The target is a HigA2-like helix-turn-helix domain-containing protein from Gammaproteobacteria.

Target sequence: MANEIFDDVFDALEDDPVRRKNLKLRSQLMSEINAKINEGRQTQKELALILETTQPRVSALRKGKINGFRLDMLFDFSVRLGLNLSLSKVA

Starting binder: QEKSEEKIEFFLEKFEKLLDEVEKLQKKNKKASKKKIKEFLKFYDQFKIIDELVKEKAKKKPNDKQYKRVIEILEKMIDFLKEFLEILLKSQ

In silico complex, binder last:
């Protein structure tokens, strides 16, 4: 799956296991959010209204500027876009 | 612990397998390609995220040539995916 391909790269980019897990989850959320945006036809201005944020923040989101987005913010964005994402415990 | 170059090589190998799978789907069924287009869009976004992360790391270690090589490879892959997605989206 797509996420397995990128896990090795995230392991190389972040040595701290806590920050690494956070980064992987934020990256997954951002990708799902951007994929949903790509399916629609909203303008950047309309997206800012839907996401309850600014147009520069939407631009940064679309460019993949992950360090500017906290996990809770990305989760809120997913809800506002109508994504039904949830956390599950892995065995 | 693997070096960045070794992880990039493994990454490139998996990417090539994905492209081969998409090409096979295009030859057989364009409607199946539509589902794979969504997967490709997610890959495209993941490559952009990684590119931004590596660029931030490169700013903190400007003498580390490994990050520069990683960025070059990532940007080539991003450009390839962009062109490929444009072709796939036009074929709908």
């Amino acid at each position: 799956m797509a996420n397995e391909i990128f896990d090795d790269v995230f392991d190389a980019l972040e040595d701290d296991p806590v920050r690494r897990k956070n980064l992987k989850l934020r990256s997954q959320l951002m990708s799902e959010i951007n994929a949903k945006i790509n399916e629609g036809r909203q303008t950047q201005k309309e997206l800012a209204l839907i996401l309850e944020t600014t147009q520069p923040r939407v631009s940064a989101l679309r460019k993949g500027k992950i360090n500017g987005f906290r996990l809770d913010m990305l989760f809120d964005f997913s809800v506002r876009l109508g994504l039904n994402l949830s956390l599950s415990k892995v065995a | 612990q693997e070096k960045s170059e070794e992880k990039i090589e493994f990454f490139l190998e998996k990417f090539e397998k994905l492209l081969d799978e998409v090409e096979k789907l295009q030859k057989k069924n364009k409607k199946a390609s539509k589902k794979k287009i969504k997967e490709f869009l997610k890959f495209y976004d993941q490559f952009k995220i990684i590119d931004e992360l590596v660029k931030e790391k490169a700013k903190k270690k400007p003498n580390d040539k490994q990050y520069k090589r990683v960025i070059e490879i990532l940007e080539k892959m991003i450009d390839f995916l962009k062109e490929f997605l444009e072709i796939l989206l036009k074929s709908q």

All structures and binding outcomes here are computed predictions rather than measurements.

## Variant 1

Q: Does changing the binder's Phe11 to Arg and Ile49 to Phe damage the interface?

A: Yes, predicted binding falls below that of the parent, the best design so far. Phe11, on binder helix 1, covers target Ile5, Phe6 and Val9, while Ile49, on helix 2, nestles among target Ser27, Met30, Gly64 and Ile66. The variant cannot be placed reliably. Added charge or added bulk could be responsible.

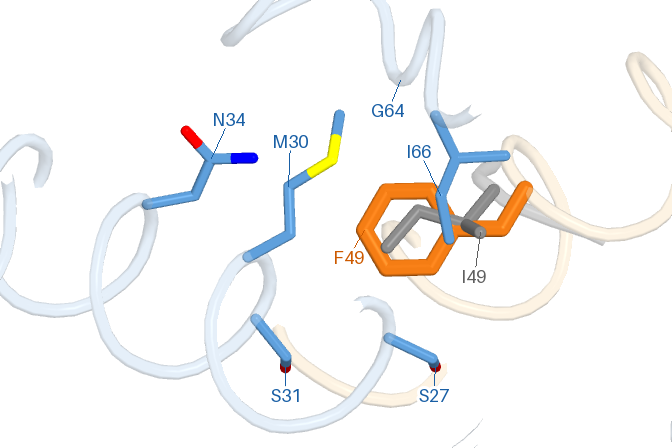
Ile49 to Phe near target Met30 and Ile66, with the old side chain gray, the new orange and the target blue. Each close-up shows one of several predicted models, with close polar atoms joined by dashes; the text counts only contacts that most of the models share.

## Variant 2

Q: True or false: with Phe10 to His, Lys42 to Val and Ile49 to Glu, the binder falls behind the parent.

A: True, predicted binding is far weaker, and the placement is uncertain. Phe10 only grazes target Asp8, but Val42 gives up a salt bridge to target Glu32, and Glu49 puts charge in a largely nonpolar site. Their effects cannot be separated.

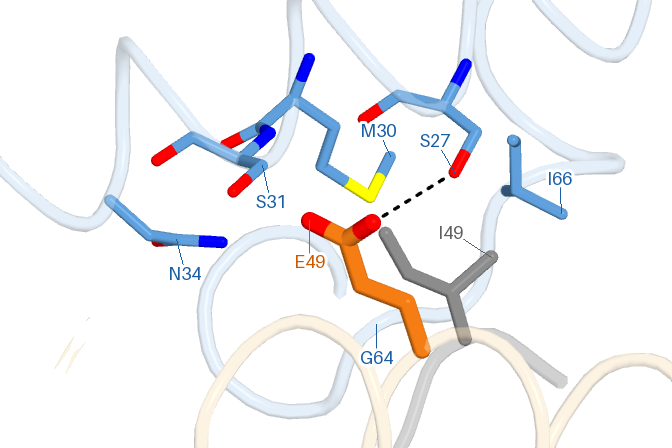
Ile49 to Glu near target Ser27, Met30 and Ile66.

## Variant 3

Q: Is Phe10 to Gly with Lys48 to Asp an improvement?

A: No, it is a large predicted step backward, with no trustworthy complex. Glycine may destabilize helix 1, and aspartate cannot donate the hydrogen bond that Lys48 offers the backbone of target Arg62.

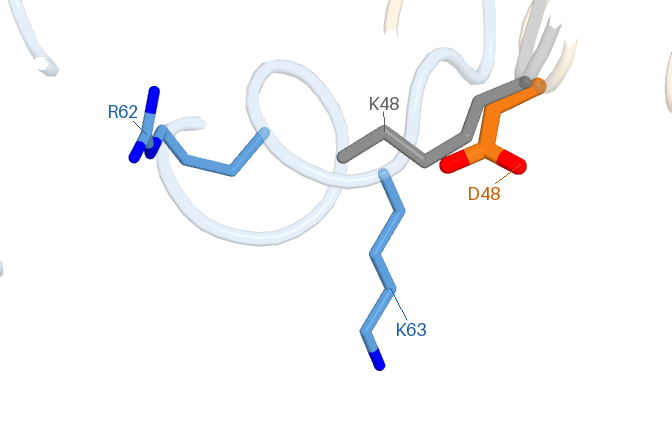
Lys48 to Asp beside target Arg62 and Lys63.

## Variant 4

Q: Do Ile50 to Gln and Glu52 to Trp harm the interface?

A: Yes, binding likely suffers badly, and the binder's position is unresolved. Ile50 rests against target Phe6, Val9 and Phe10, an oily patch poorly suited to an amide. Tryptophan might also crowd the target's Gly64 and Lys65 loop, where Glu52 lies.

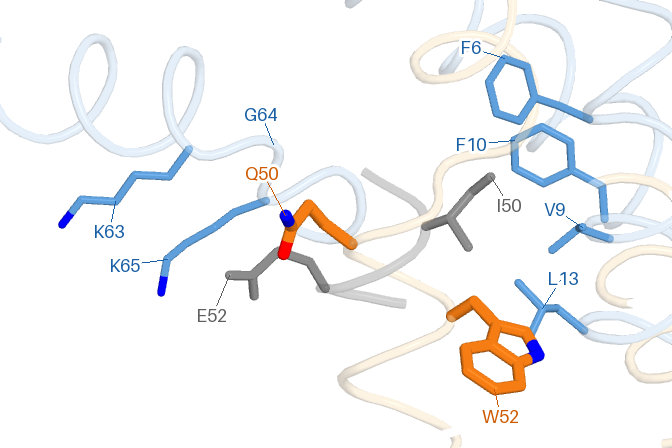
Ile50 to Gln and Glu52 to Trp, overlaid on the parent's pose near target Phe6, Val9, Phe10 and Lys65.

## Variant 5

Q: True or false: Lys14 to Gln leaves the binder weaker than the parent.

A: True, it is predicted to bind less well. On helix 1, Gln14 sits closer to target Ile5 than lysine does, and binder Lys7 and Ile8 gain contacts, while binder Phe43 loses Ile5. These shifts do not clearly explain the decline.

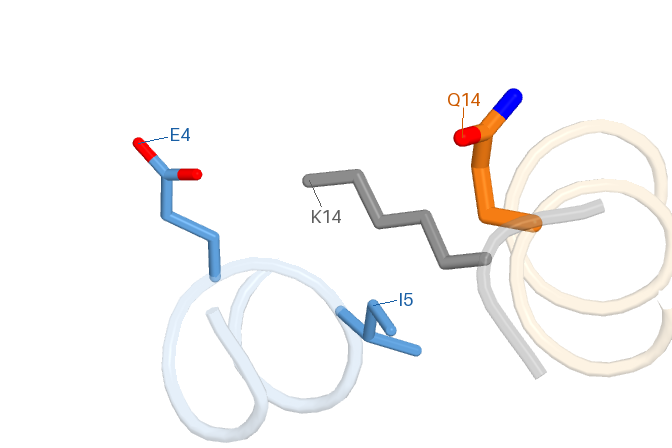
Lys14 to Gln beside target Glu4 and Ile5.

## Variant 6

Q: Does Phe47 to Glu improve on the parent?

A: No, predicted binding drops sharply, and no dependable arrangement emerges. Phe47, on helix 2, meets the ring of target Phe6. Since this replacement comes alone, it suggests that a carboxylate is a poor substitute for that nonpolar contact.

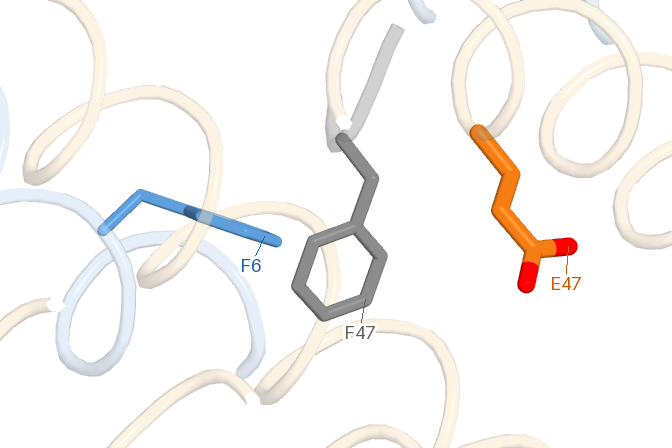
Phe47 to Glu, overlaid on the parent's pose beside target Phe6.

## Variant 7

Q: Do Lys38 to Tyr and Ile49 to Trp damage the interface?

A: Yes, binding likely suffers greatly, and the docking is doubtful. Tyrosine forfeits Lys38's salt bridge to target Glu39. Tryptophan may be too large for the space between target Met30 and Ile66, though neither replacement is tested alone.

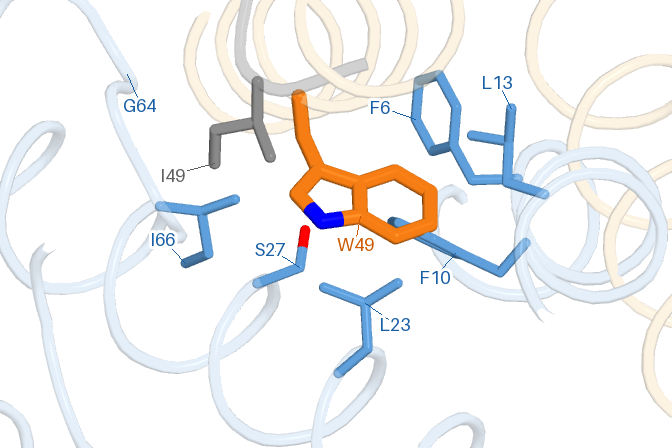
Ile49 to Trp, overlaid on the parent's pose near target Leu23, Ser27 and Ile66.

## Variant 8

Q: True or false: Phe43 to Leu weakens binding.

A: False, predicted binding is about the same, so the parent stays. Leucine keeps the contact with target Phe6 while letting go of Ala2 and Ile5. A smaller hydrophobic side chain apparently suffices at this spot on helix 2.

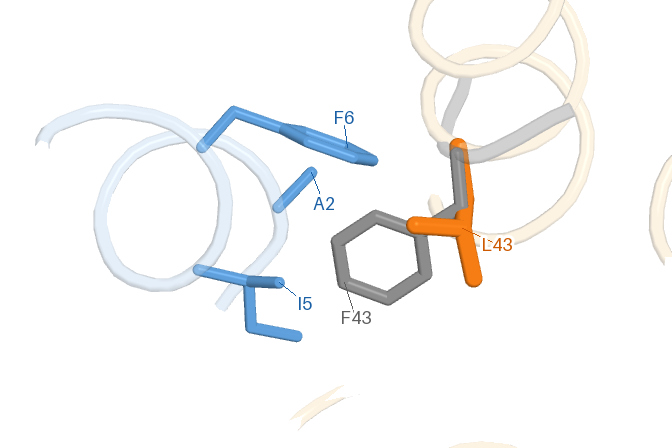
Phe43 to Leu near target Ala2, Ile5 and Phe6.

## Variant 9

Q: Is Phe47 to Tyr an improvement?

A: No, it is a predicted step backward. Tyrosine only brushes target Phe6, and a new contact between binder Lys7 and target Asp11 does not make up the difference. Taken with the glutamate result, this suggests position 47 dislikes polar groups.

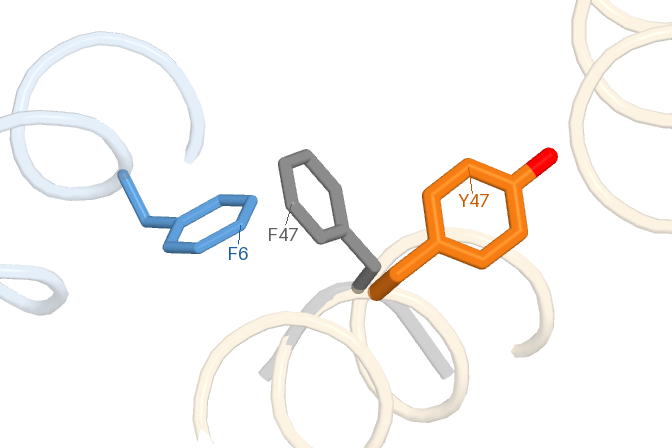
Phe47 to Tyr beside target Phe6.

## Variant 10

Q: Does Val54 to Ala hurt the interface?

A: Yes, binding likely suffers, and the complex becomes uncertain. Val54, on helix 2, leans on target Leu13. Alanine is probably too short to maintain that hydrophobic contact.

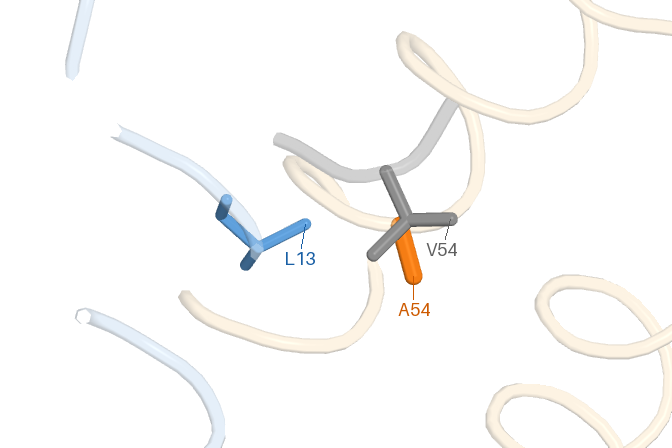
Val54 to Ala beside target Leu13.

## Variant 11

Q: True or false: Leu41 to Gln, Ile50 to Tyr and Glu52 to Asp together weaken binding.

A: True, the prediction is weaker, without a reliable placement. In the parent, these residues touch target Asn38, the Phe6 patch and the Lys65 loop, respectively. A bulky, hydroxyl-bearing ring may fit that patch poorly, but any of the three could contribute.

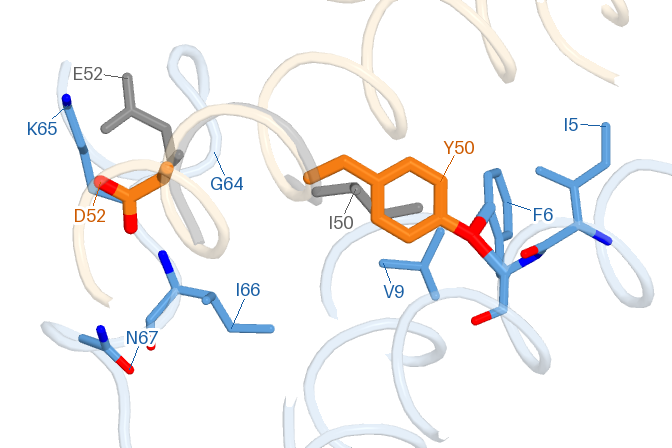
Ile50 to Tyr and Glu52 to Asp near target Phe6, Val9, Lys65 and Asn67.

## Variant 12

Q: Do Phe11 to Tyr, Lys14 to His and Ile49 to Asn improve on the parent?

A: No, they bring a large predicted setback and an unsettled complex. Tyr11 and Asn49 add polar groups where the parent meets hydrophobic target residues such as Val9 and Met30, which may be costly. The role of His14, near target Ile5, is unclear.

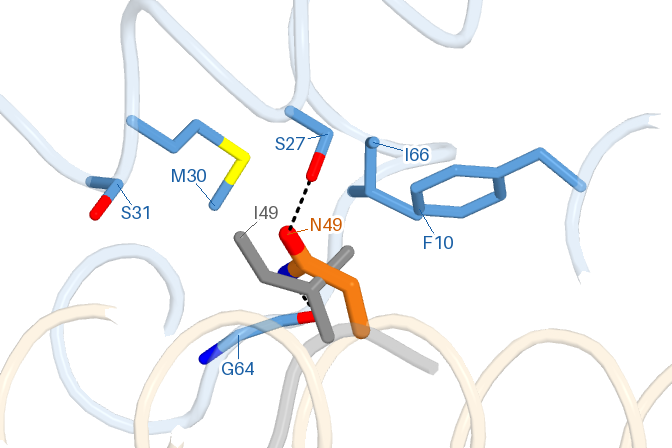
Ile49 to Asn near target Ser27, Met30 and Ile66.

## Variant 13

Q: Do Lys42 to Arg, Glu52 to Asp and Leu53 to Val damage the interface?

A: No, they likely benefit binding, and this variant becomes the parent. Arg42 preserves the salt bridge to target Glu32. The shorter Asp52 forms hydrogen bonds with the backbone of target Ile66 and Asn67, and with Asn67's side chain. Val53 keeps target Leu13 and Leu23 but loses Phe10 and Ile66, while binder Lys57 trades contact with target Leu13 for a salt bridge to Glu14.

The new polar bonds may explain the gain, but Asp52 also appears in the weaker variant 11, so it guarantees nothing by itself.

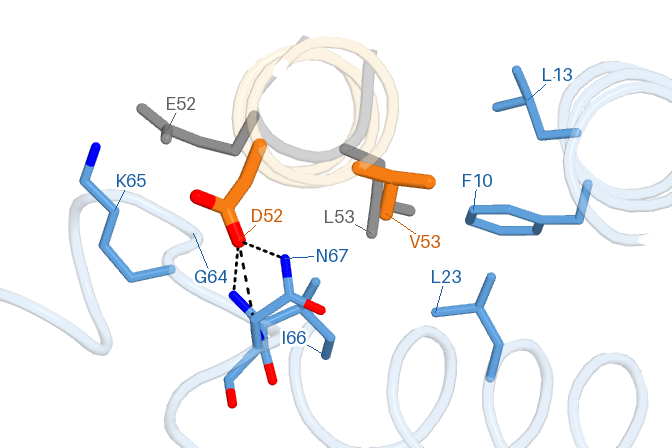
Glu52 to Asp and Leu53 to Val near target Leu13, Leu23, Ile66 and Asn67.

## Variant 14

Q: True or false: with Lys7 to Leu and Lys48 to Leu, the binder falls behind the parent.

A: False, it is predicted to bind better and takes over as parent. On helix 1, Lys7 touches only target Ala12, whereas leucine also reaches Val9 and Leu13, plausibly burying more nonpolar surface. Binder Lys3 gains a salt bridge to target Asp15, although binder Glu13 moves near the like-charged target Asp8. Leu48 stays against target Lys63 without the bond to Arg62, so that bond appears dispensable. Neither leucine can take sole credit.

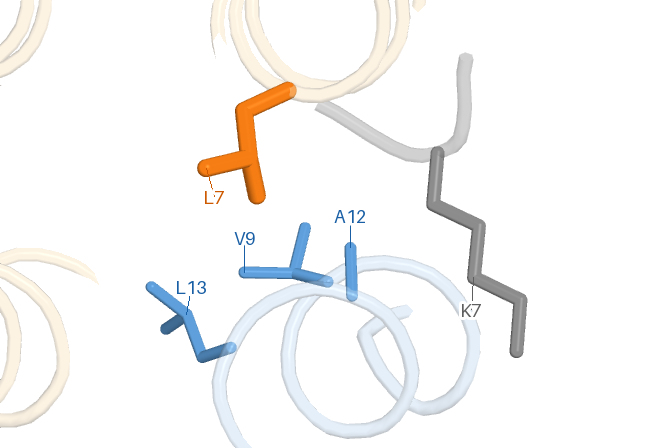
Lys7 to Leu near target Val9, Ala12 and Leu13, with the old binder overlaid on the new pose.

## Variant 15

Q: Is Lys3 to Arg with Glu56 to Arg an improvement?

A: No, the prediction is roughly equal, and the parent stays. Arg3 repeats lysine's salt bridge to target Asp15. Arg56 keeps glutamate's contact with target Asn67 and adds a hydrogen bond, with no evident net benefit.

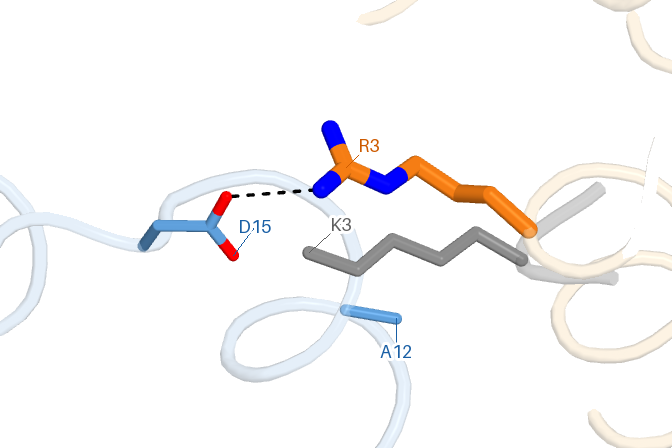
Lys3 to Arg near target Ala12 and Asp15.

## Variant 16

Q: Do Gln46 to Leu and Ile49 to Lys harm the interface?

A: Yes, binding likely suffers severely, with no credible placement. Leucine cannot make Gln46's hydrogen bonds to target Asn3, Ser27 and Ser31, and lysine brings charge toward target Met30 and Ile66. Either could be costly.

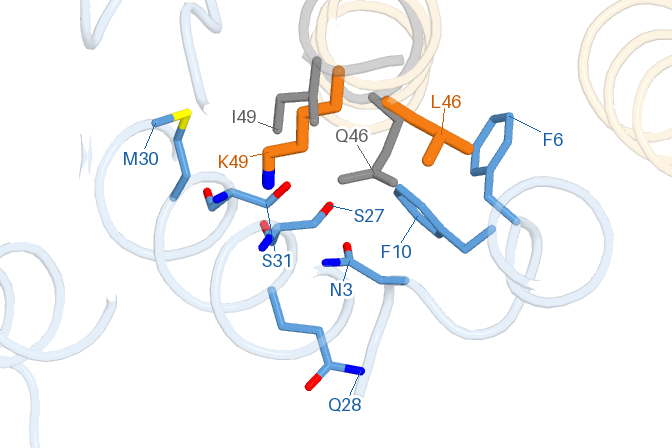
Gln46 to Leu and Ile49 to Lys, overlaid on the parent's pose near target Asn3, Ser27, Met30 and Ser31.

## Variant 17

Q: True or false: Ser4 to Met weakens binding.

A: False, predicted binding improves, and the replacement is kept. Ser4, on helix 1, has no consistent target contact, while methionine lightly touches target Ala12 and Leu13. Binder Phe10 gains target Ile5 as binder Lys14 loses it, Asp45 bonds to target Asn38, and Glu13 leaves target Asp8. With so light a direct contact, the benefit may come from these wider adjustments.

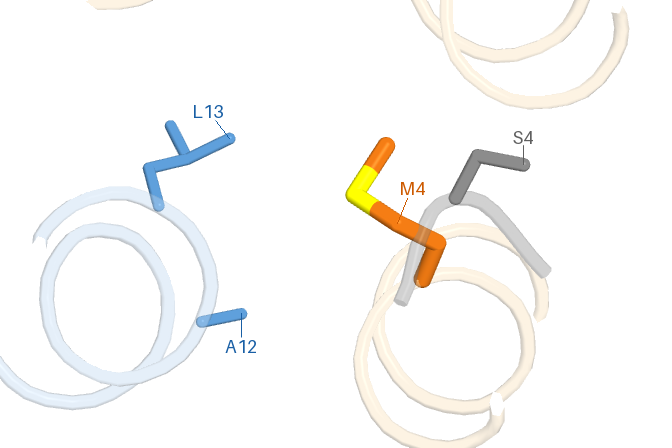
Ser4 to Met near target Ala12 and Leu13.

## What the target wants

The best design is variant 17, which carries Ser4 to Met, Lys7 to Leu, Lys42 to Arg, Lys48 to Leu, Glu52 to Asp and Leu53 to Val. It is predicted to bind far better than the start, with a confidently modelled interface.

Final binder: QEKMEELIEFFLEKFEKLLDEVEKLQKKNKKASKKKIKEFLRFYDQFLIIDDVVKEKAKKKPNDKQYKRVIEILEKMIDFLKEFLEILLKSQ

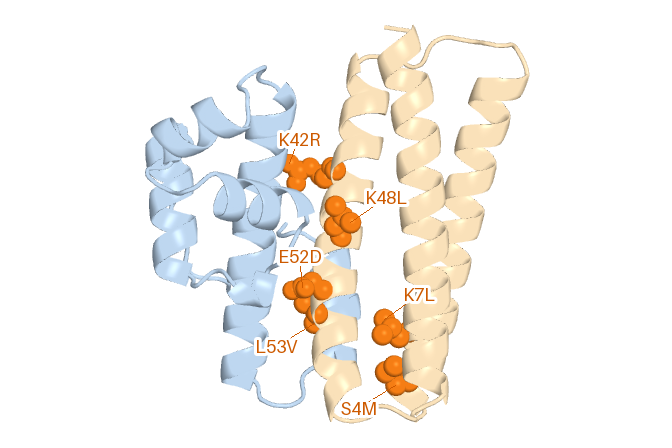
The final complex, with the target pale blue, the binder pale orange and side chains that differ from the start as orange spheres.

The predictions favor hydrophobic cover for the target's Ile5, Phe6, Val9, Ala12 and Leu13, supplied by binder Leu7, Phe10, Phe11, Phe47, Ile50 and Val54, with Met4 at the edge. Single replacements support phenylalanine at 47, valine over alanine at 54 and methionine over serine at 4, while 43 tolerates leucine. Ile49 seems well matched to target Met30 and Ile66: every variant altering it fares worse, though always with other replacements present.

Around that core, the favored design has polar partners: binder Gln46 for target Ser31, Asp45 for Asn38, and Asp52 for the backbone of Ile66 and Asn67. Positive side chains at binder positions 3, 42 and 57 meet target Asp15, Glu32 and Glu14.

The predictions argue against polar groups at binder position 47, shrinking 54 and glutamine at 14. More tentatively, they discourage polar, charged or aromatic side chains at 49 and 50.